Refining an antibody against Francisella Cas4

The starting design is an antibody Fv, a pair of heavy and light variable domains, modelled against the CRISPR-associated exonuclease Cas4 from Francisella. All structures and binding effects here are computed rather than measured, so they may be mistaken.

Target: MNMDIFDNDLSIPVNLIRQWCFCPRIVYYQELLAIKPNKPLWVAQGEEFHKKVEQLEKRRSFSRYGLENAIRHFNLSIKSQKYKLHGIVDWVIETDTNVYVVEYKTNPNPNSLGHKLQIAAYALLVQEYFAKPCKTTFLTSDKKSYEIKITDELINKLIKTISDILSTLDSGNKPDSSASDHQCIQCEYYNFCNDR

Starting design: VH: EVQLVESGGGLVQPGGSLRLSCAASGFTSKFYEENWVRQAPGKGLEWVANINVITGWKYYVDSVRGRFTISRDNAKNSLYLQMNSLRAEDTAVYYCARTEDSEWLFVFGGFAYWGQGTLVTVSS VL: DIQMTQSPSTLSASVGDRVTITCRASQSVKNAIAWYQQKPRKAPKLLIYKAYTLQSGVPSRFSGSGSGTEFTLTISSLQPDDFATYYCQQGRYLPPTFGGGTKVEIK

The two are predicted to dock like this:
């Protein structure tokens, strides 16, 4: 592939960003070699939890997020030519002047760079879709909601990450691992990664 | 003061090549997108190419894809357009143009800064 | 590509007149419209972006309105410096595209 000649419709799914932050080789095995590992049980449990929380959130008041007189949007499918991203955004809260992303996780970690970049990617998508700023997002579970600010620094890291993913996919070269030994043991591609 | 200066225009035969340059000065802020926009004599404006200054991502209008290459030298704060396989319909004044910052939420547009233009003439 | 249809192509006006220029997109571009002024042998100058936001240093007699597919540039009281060609430009979809221009001439 040649990065100088882009298809204007080229985009990557948002989920590759968090996978890349865990280890770039996951993206290599998944996208270039087309290796599809079996889903672990914890992935299936997270999907079931997410569906249940989705139904509960449809009925919740806006007061949990400190917002009133807003419109809810669920499961928005958005594509961005500018940022070469596409994804489905679980929850969006739209006010007259701003939009907010709510991302549900079974075990939210507001300090995880992967989680921050993933929710920043959703913020870019909804910002473009609604033509309204999205500067505050919420990473949440049943019990807790963490506020994640979408700063210029975070957006710059996100754009760099998207660029690194696309460069790897274009070159076809196997990237270096970034995962710790602990992370490698938990990796779905443990049995395929033979140079650890 | 913010200033963009194009150079490298001239007369060239069909099938020939030219390289345009745009030197920037006076800028102190980040720019995410730099552009070439052209205007054929007596005609309207046509966007030609774009490069993102952070990622190096490049976009082209269909009529120039495969023939023109946009590039940037970040150290020199300079924008380039390599034009190959030139055709008569490429005859135009070529402007470099920049957006102000990333707060422009849409694909491209709102060119706040323009150079003076450099004329490219493609004829036998 | 998004076609931008600009009207009128030429407009005659006198100093002090209210001038309105219209731009229509072939599909919705929401508020991703910019307006430019261009004088002969000069580069375009940005007047309006995001449909209605005035660029720094542009006189307040210029204003923009519209959303979706229909947009207008208004000059509330035409001044001698305003005789020029005006272009709209959509920036929502690749490639960004310009209207055909409106030349504002002395009546």

Binder residues carry H: for the heavy chain or L: for the light chain, and target residues have no prefix. Numbering is sequential along each chain.

In CDR-H2, H:Trp57 lies against Tyr83, Lys84, Ile162, Ser163 and Leu166, while H:Tyr59 hydrogen-bonds to Lys84. In CDR-H1, H:Glu33 forms a salt bridge with Lys82 and H:Tyr32 bonds to Asn156. CDR-H3 reaches Lys82 and Ala131, and CDR-L3 meets Asn8, Gln81 and Glu128. Each trial applies its swaps to the baseline, the best design so far.

What happens with H:Val107 to Leu, L:Arg92 to Leu and L:Leu94 to Lys?

Result: Predicted binding is weaker, and the variant has no reliable pose. Leucine cannot make L:Arg92's hydrogen bond to the Glu128 backbone, and lysine puts a charge where L:Leu94 rested on Asn8 and Gln81. H:Val107 only grazed Lys82. Any of these swaps could be responsible.

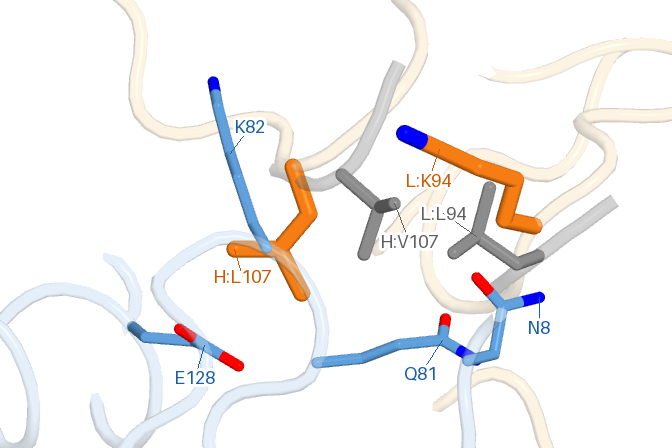
L:Leu94 to Lys and H:Val107 to Leu near Asn8, Gln81, Lys82 and Glu128, with old side chains gray, new ones orange and target residues blue. Each close-up shows one of several predicted models, with close polar atoms joined by dashes; the discussion ignores those that don't recur across predictions.

How do H:Glu33 to Trp, H:Lys58 to Leu and L:Asn31 to Leu fare?

Result: Predicted binding is much weaker, with no trustworthy placement. Tryptophan removes the negative charge that paired with Lys82. That is the likeliest cause, since H:Lys58 had no stable contact and L:Asn31 only brushed Ala131.

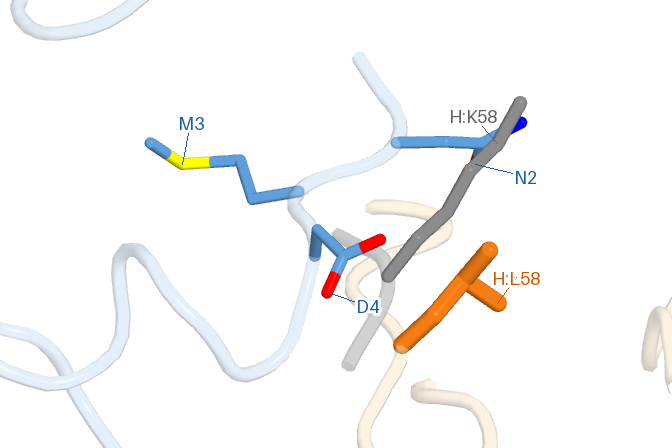
H:Lys58 to Leu beside Asn2, Met3 and Asp4.

What about H:Tyr59 to Thr, H:Trp104 to Leu and L:Arg92 to Gly?

Result: The variant is predicted to bind more weakly. The short threonine gives up the tyrosine's packing and hydrogen bond at Lys84 and just reaches Asn8. H:Leu104 skims Tyr83 without the earlier backbone bond to Lys82, and glycine leaves Glu128 unengaged. These losses may add up.

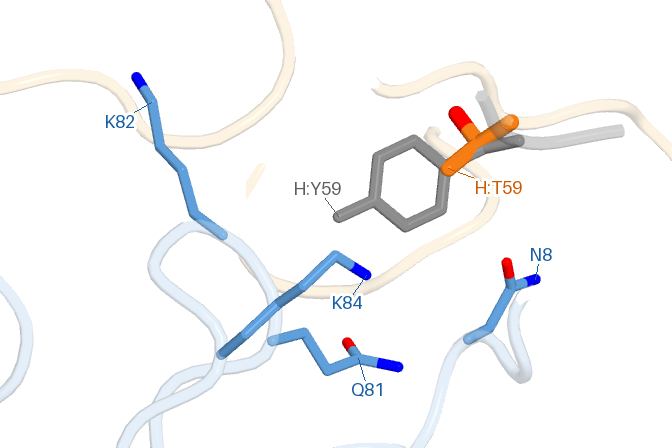
H:Tyr59 to Thr with Asn8, Gln81, Lys82 and Lys84.

What comes of H:Lys30 to Thr, H:Leu105 to Asn and L:Leu94 to Thr?

Result: Predicted binding is about the same, so the baseline stays. The pose shifts, and H:Asn105 makes backbone hydrogen bonds to Lys82 and Tyr83, while H:Trp104 loses its own to Lys82. H:Thr30 grazes Asn156 and L:Asn31 engages Ala131, but L:Thr94 keeps little of the leucine's packing. Gains and losses seem to cancel.

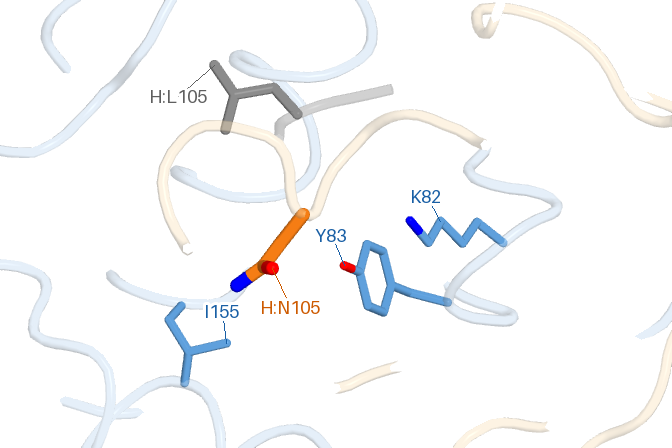
H:Leu105 to Asn near Lys82, Tyr83 and Ile155, with the old binder laid onto the new pose.

How does the design respond to H:Glu33 to Lys, H:Lys58 to Tyr and L:Leu94 to Gln?

Result: Much weaker binding is predicted, and the pose is uncertain. Lysine turns Lys82's salt-bridge partner into a like charge, which would plausibly repel it. Glutamine also replaces the nonpolar side chain against Asn8 and Gln81, so the charge reversal is not tested alone.

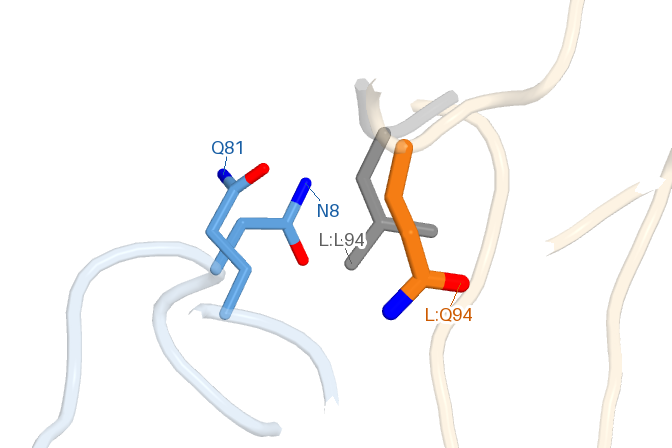
L:Leu94 to Gln beside Asn8 and Gln81, with the variant laid onto the earlier design's pose.

What follows from H:Tyr32 to Thr, H:Trp57 to Gly and L:Asn31 to Val?

Result: Predicted binding becomes far weaker, and no dependable pose emerges. Glycine deletes the broad ring that covered Tyr83, Lys84, Ile162 and Leu166, probably the largest loss. Threonine may also be too short for H:Tyr32's bond to Asn156.

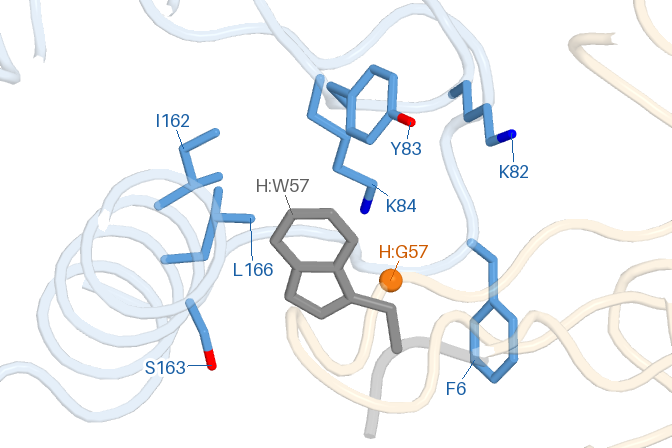
H:Trp57 to Gly facing Tyr83, Lys84, Ile162, Ser163 and Leu166.

And H:Tyr32 to Phe, L:Arg92 to Pro and L:Leu94 to Lys?

Result: Binding is predicted to be much weaker, without a credible pose. Phenylalanine lacks the hydroxyl that reached Asn156. Proline removes the arginine's bond to Glu128 and may distort CDR-L3, while lysine again brings a charge to Asn8 and Gln81.

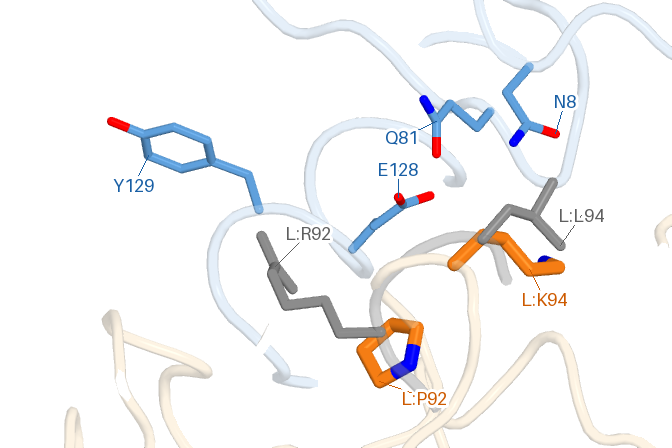
L:Leu94 to Lys and L:Arg92 to Pro with Asn8, Gln81, Glu128 and Tyr129.

What do H:Lys58 to Ile and H:Phe106 to Arg do?

Result: The prediction is for far weaker binding, and the binder cannot be placed reliably. H:Phe106 rested on Ala131, whose methyl group offers little to a charged arginine. H:Lys58 had no lasting contact, though a branched isoleucine could disturb CDR-H2 beside H:Trp57.

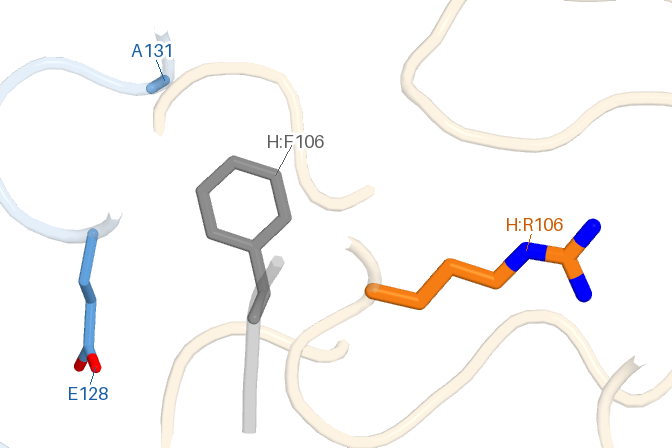
H:Phe106 to Arg near Glu128 and Ala131, with the variant laid onto the earlier design's pose.

How does H:Tyr32 to Phe work out alongside L:Arg92 to Thr?

Result: Predicted binding is essentially unchanged, and the starting design remains the baseline. The hydrogen bonds to Asn156 and the Glu128 backbone both disappear, so neither seems essential. This points to L:Pro92 or L:Lys94 as the trouble in the earlier trial with H:Phe32.

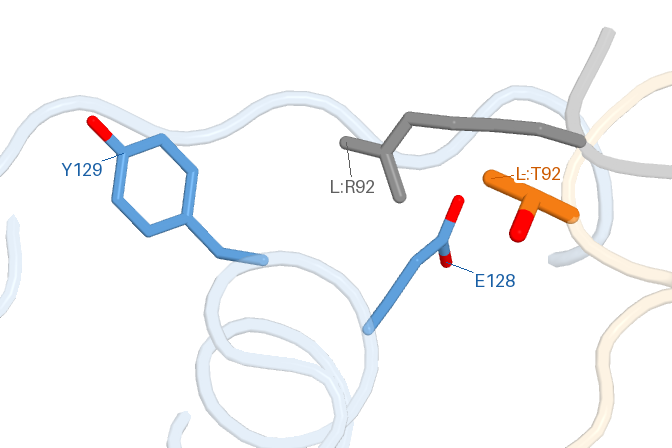
L:Arg92 to Thr beside Glu128 and Tyr129.

What is the effect of H:Asp101 to Tyr, H:Leu105 to Tyr and L:Tyr93 to Glu?

Result: Predicted binding is stronger, and this variant becomes the baseline. H:Tyr105 gains a backbone hydrogen bond to Lys82, where the leucine had no firm contact. Position H:101 stays off the target, and L:93 still only brushes Gln81. H:Asn105 made a similar bond without a net gain, so the contacts explain this only partly.

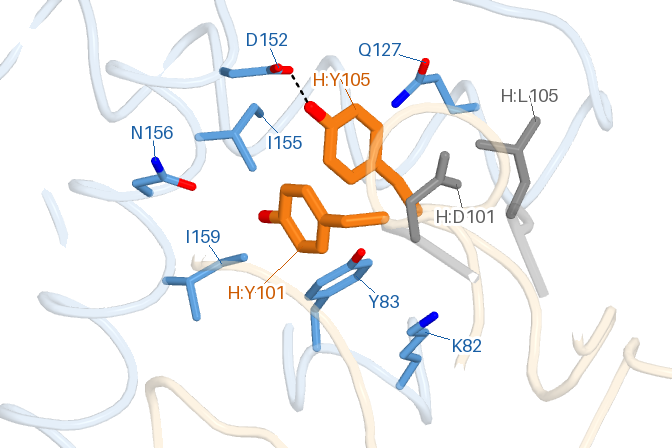
H:Leu105 to Tyr and H:Asp101 to Tyr near Lys82, Tyr83, Gln127, Asp152 and Ile155.

Where do H:Val107 to Ile, L:Lys30 to Asn and L:Ala32 to Tyr lead?

Result: Stronger binding is predicted, and all three swaps are kept. In a shifted pose, the longer H:Ile107 retains the valine's backbone bond to Lys82 and adds packing on Lys82 and Glu128. L:Asn30 trades packing on Tyr129 for a bond to its backbone. L:Tyr32 spans a gap alanine could not, bonding to the Glu128 backbone and resting on Ala131. L:Arg92 switches to a salt bridge with Glu128. Fuller coverage of this helix end probably helps.

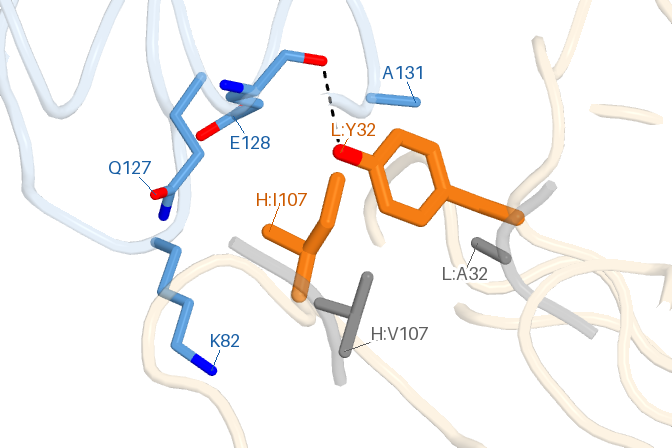
H:Val107 to Ile and L:Ala32 to Tyr with Lys82, Gln127, Glu128 and Ala131.

What changes with H:Ala112 to Gln and L:Leu94 to Phe?

Result: The variant is predicted to bind more strongly and takes over as the baseline. L:Phe94 keeps the leucine's contacts with Asn8 and Gln81, and its larger ring also reaches Lys82. Nearby, H:Tyr59 trades its Lys84 bond for one to the Lys82 backbone, and H:Trp57 moves from Ser163 and Leu166 toward Ile159. Neither residue at H:112 holds the target, making the phenylalanine the likelier contributor.

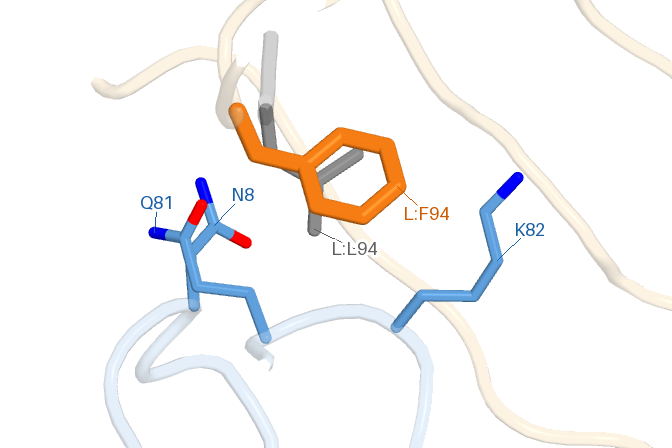
L:Leu94 to Phe with Asn8, Gln81 and Lys82.

What about H:Ile54 to Tyr, H:Lys58 to Tyr and H:Tyr105 to Gln?

Result: Predicted binding holds roughly level, and the swaps are dropped. H:Tyr54 bonds to Asp152 and Asn156 and lies on Ile155, where isoleucine made scant contact, and H:Tyr58 meets Asp4. However, H:Gln105 loses the tyrosine's packing on Pro133 and Lys135, keeping Gln127, and takes over a backbone bond to Tyr83 as H:Phe106 lets go of Lys82 and Tyr83. The changes appear to balance.

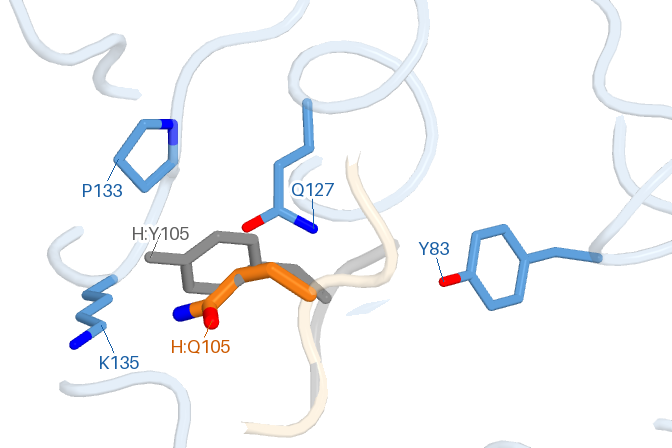
H:Tyr105 to Gln with Tyr83, Gln127, Pro133 and Lys135.

How do H:Ser102 to Pro, H:Trp104 to Ile and L:Pro96 to Tyr turn out?

Result: Predicted binding is stronger, giving a new baseline. Where tryptophan touched Leu124 and Ile155, the compact H:Ile104 sits along Asp152, Ile155 and Asn156, and H:Tyr105 now reaches Ile155 too. H:Pro102 makes no stable contact but may stiffen the loop, and L:Tyr96 grazes Lys82. The gain comes despite H:Glu103 nearing the like-charged Asp152.

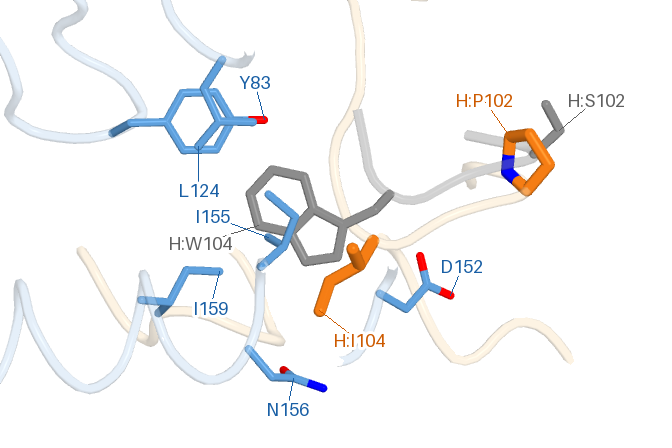
H:Trp104 to Ile and H:Ser102 to Pro near Leu124, Asp152, Ile155 and Asn156.

What happens with H:Thr55 to Phe, L:Asn31 to Leu and L:Phe94 to Ser?

Result: Predicted binding turns weaker. H:Phe55 adds Tyr83 to its contact with Ile159, and L:Leu31 settles on Ala131. Serine replaces the ring's packing on Asn8, Gln81 and Lys82 with hydrogen bonds to Asn8 and Gln81, which may be worth less where water can compete. H:Trp57 also leaves Lys82, and the framework residue H:Arg65 loses a salt bridge with Asp4.

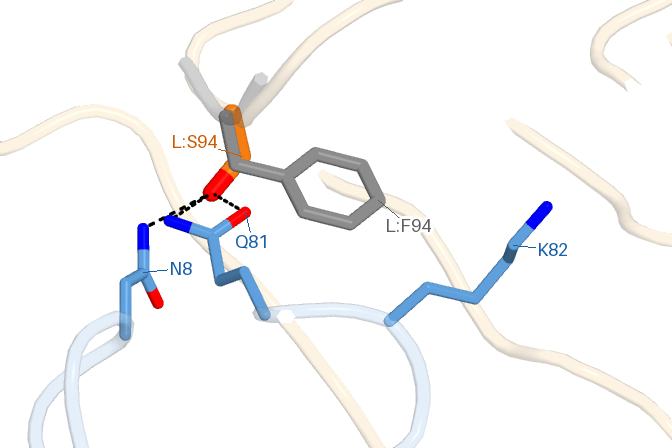
L:Phe94 to Ser with Asn8, Gln81 and Lys82.

What comes of H:Phe31 to Trp, H:Ile104 to Lys and H:Ile107 to Val?

Result: Weaker binding is predicted. H:Lys104 forms a salt bridge with Asp152 and keeps Ile155, but gives up packing on Asp152 and Asn156. The shorter H:Val107 retains Ala131 while losing Gln127 and Lys132. Either ring at H:31 merely skims Asp152. The new charge pair apparently does not repay the lost packing.

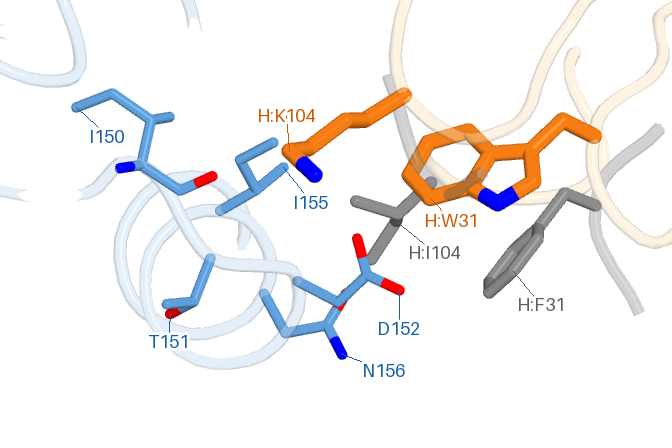
H:Ile104 to Lys and H:Phe31 to Trp near Asp152, Ile155 and Asn156.

And H:Trp57 to His, L:Glu93 to Asp and L:Tyr96 to Phe?

Result: Binding is predicted to be weaker, and the baseline stands. The smaller histidine keeps Lys84 but no longer covers Lys82, Tyr83 or Ile162, the most plausible cost. L:Asp93 brushes Gln81 as glutamate did, and L:Phe96 loses a faint touch on Lys82.

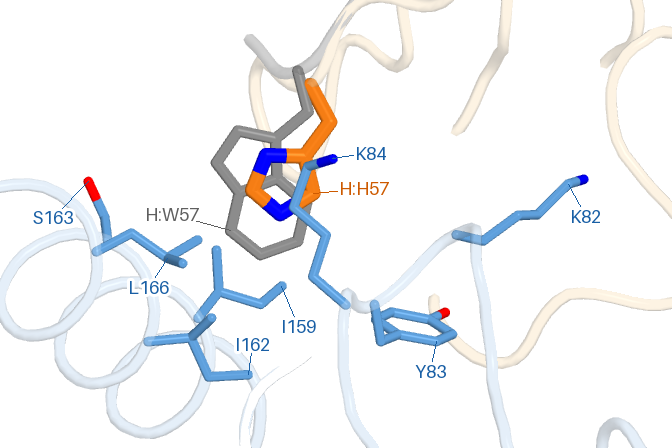
H:Trp57 to His with Lys82, Tyr83, Lys84 and Ile162.

The best design overall comes from the trial that introduced H:Pro102, H:Ile104 and L:Tyr96. It also carries H:Tyr101, H:Tyr105, H:Ile107, H:Gln112, L:Asn30, L:Tyr32, L:Glu93 and L:Phe94. Its predicted binding is much stronger than at the start, and its interface is modelled with confidence.

Final design: VH: EVQLVESGGGLVQPGGSLRLSCAASGFTSKFYEENWVRQAPGKGLEWVANINVITGWKYYVDSVRGRFTISRDNAKNSLYLQMNSLRAEDTAVYYCARTEYPEIYFIFGGFQYWGQGTLVTVSS VL: DIQMTQSPSTLSASVGDRVTITCRASQSVNNYIAWYQQKPRKAPKLLIYKAYTLQSGVPSRFSGSGSGTEFTLTISSLQPDDFATYYCQQGREFPYTFGGGTKVEIK

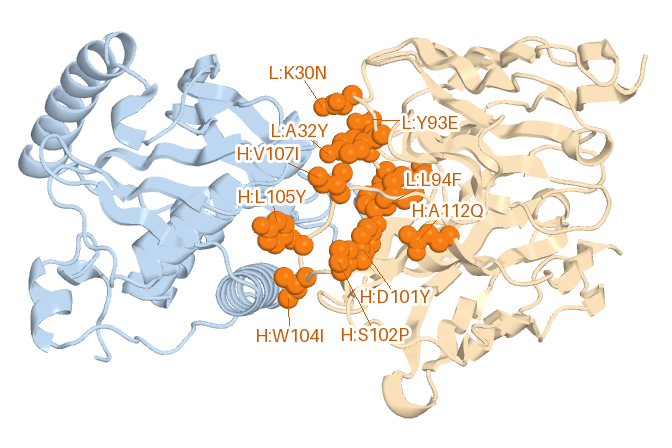
The whole final complex, with the target pale blue, the binder pale orange and side chains that differ from the start as orange spheres.

So what does this target want from a binder? Because swaps came in groups, each preference is an inference. Around Gln81 to Lys84, the predictions favor an acid at H:33 to pair with Lys82, and large aromatic side chains: tryptophan at H:57, tyrosine at H:59 and phenylalanine at L:94.

In CDR-H3, they favor isoleucine at H:104 against Ile155, tyrosine at H:105 among Leu124, Gln127 and Lys135, phenylalanine at H:106 on Lys82, and isoleucine at H:107 by Ala131. The backbone of Glu128 and Tyr129 suits hydrogen-bonding side chains such as L:Tyr32 and L:Asn30.

The predictions argue against removing the charge at H:33, shrinking H:57, putting proline at L:92, or placing positive charges at L:94, H:104 or H:106. Overall, they favor close packing around the Lys82 salt bridge, and extra polar contacts bring no net gain when packing is lost with them.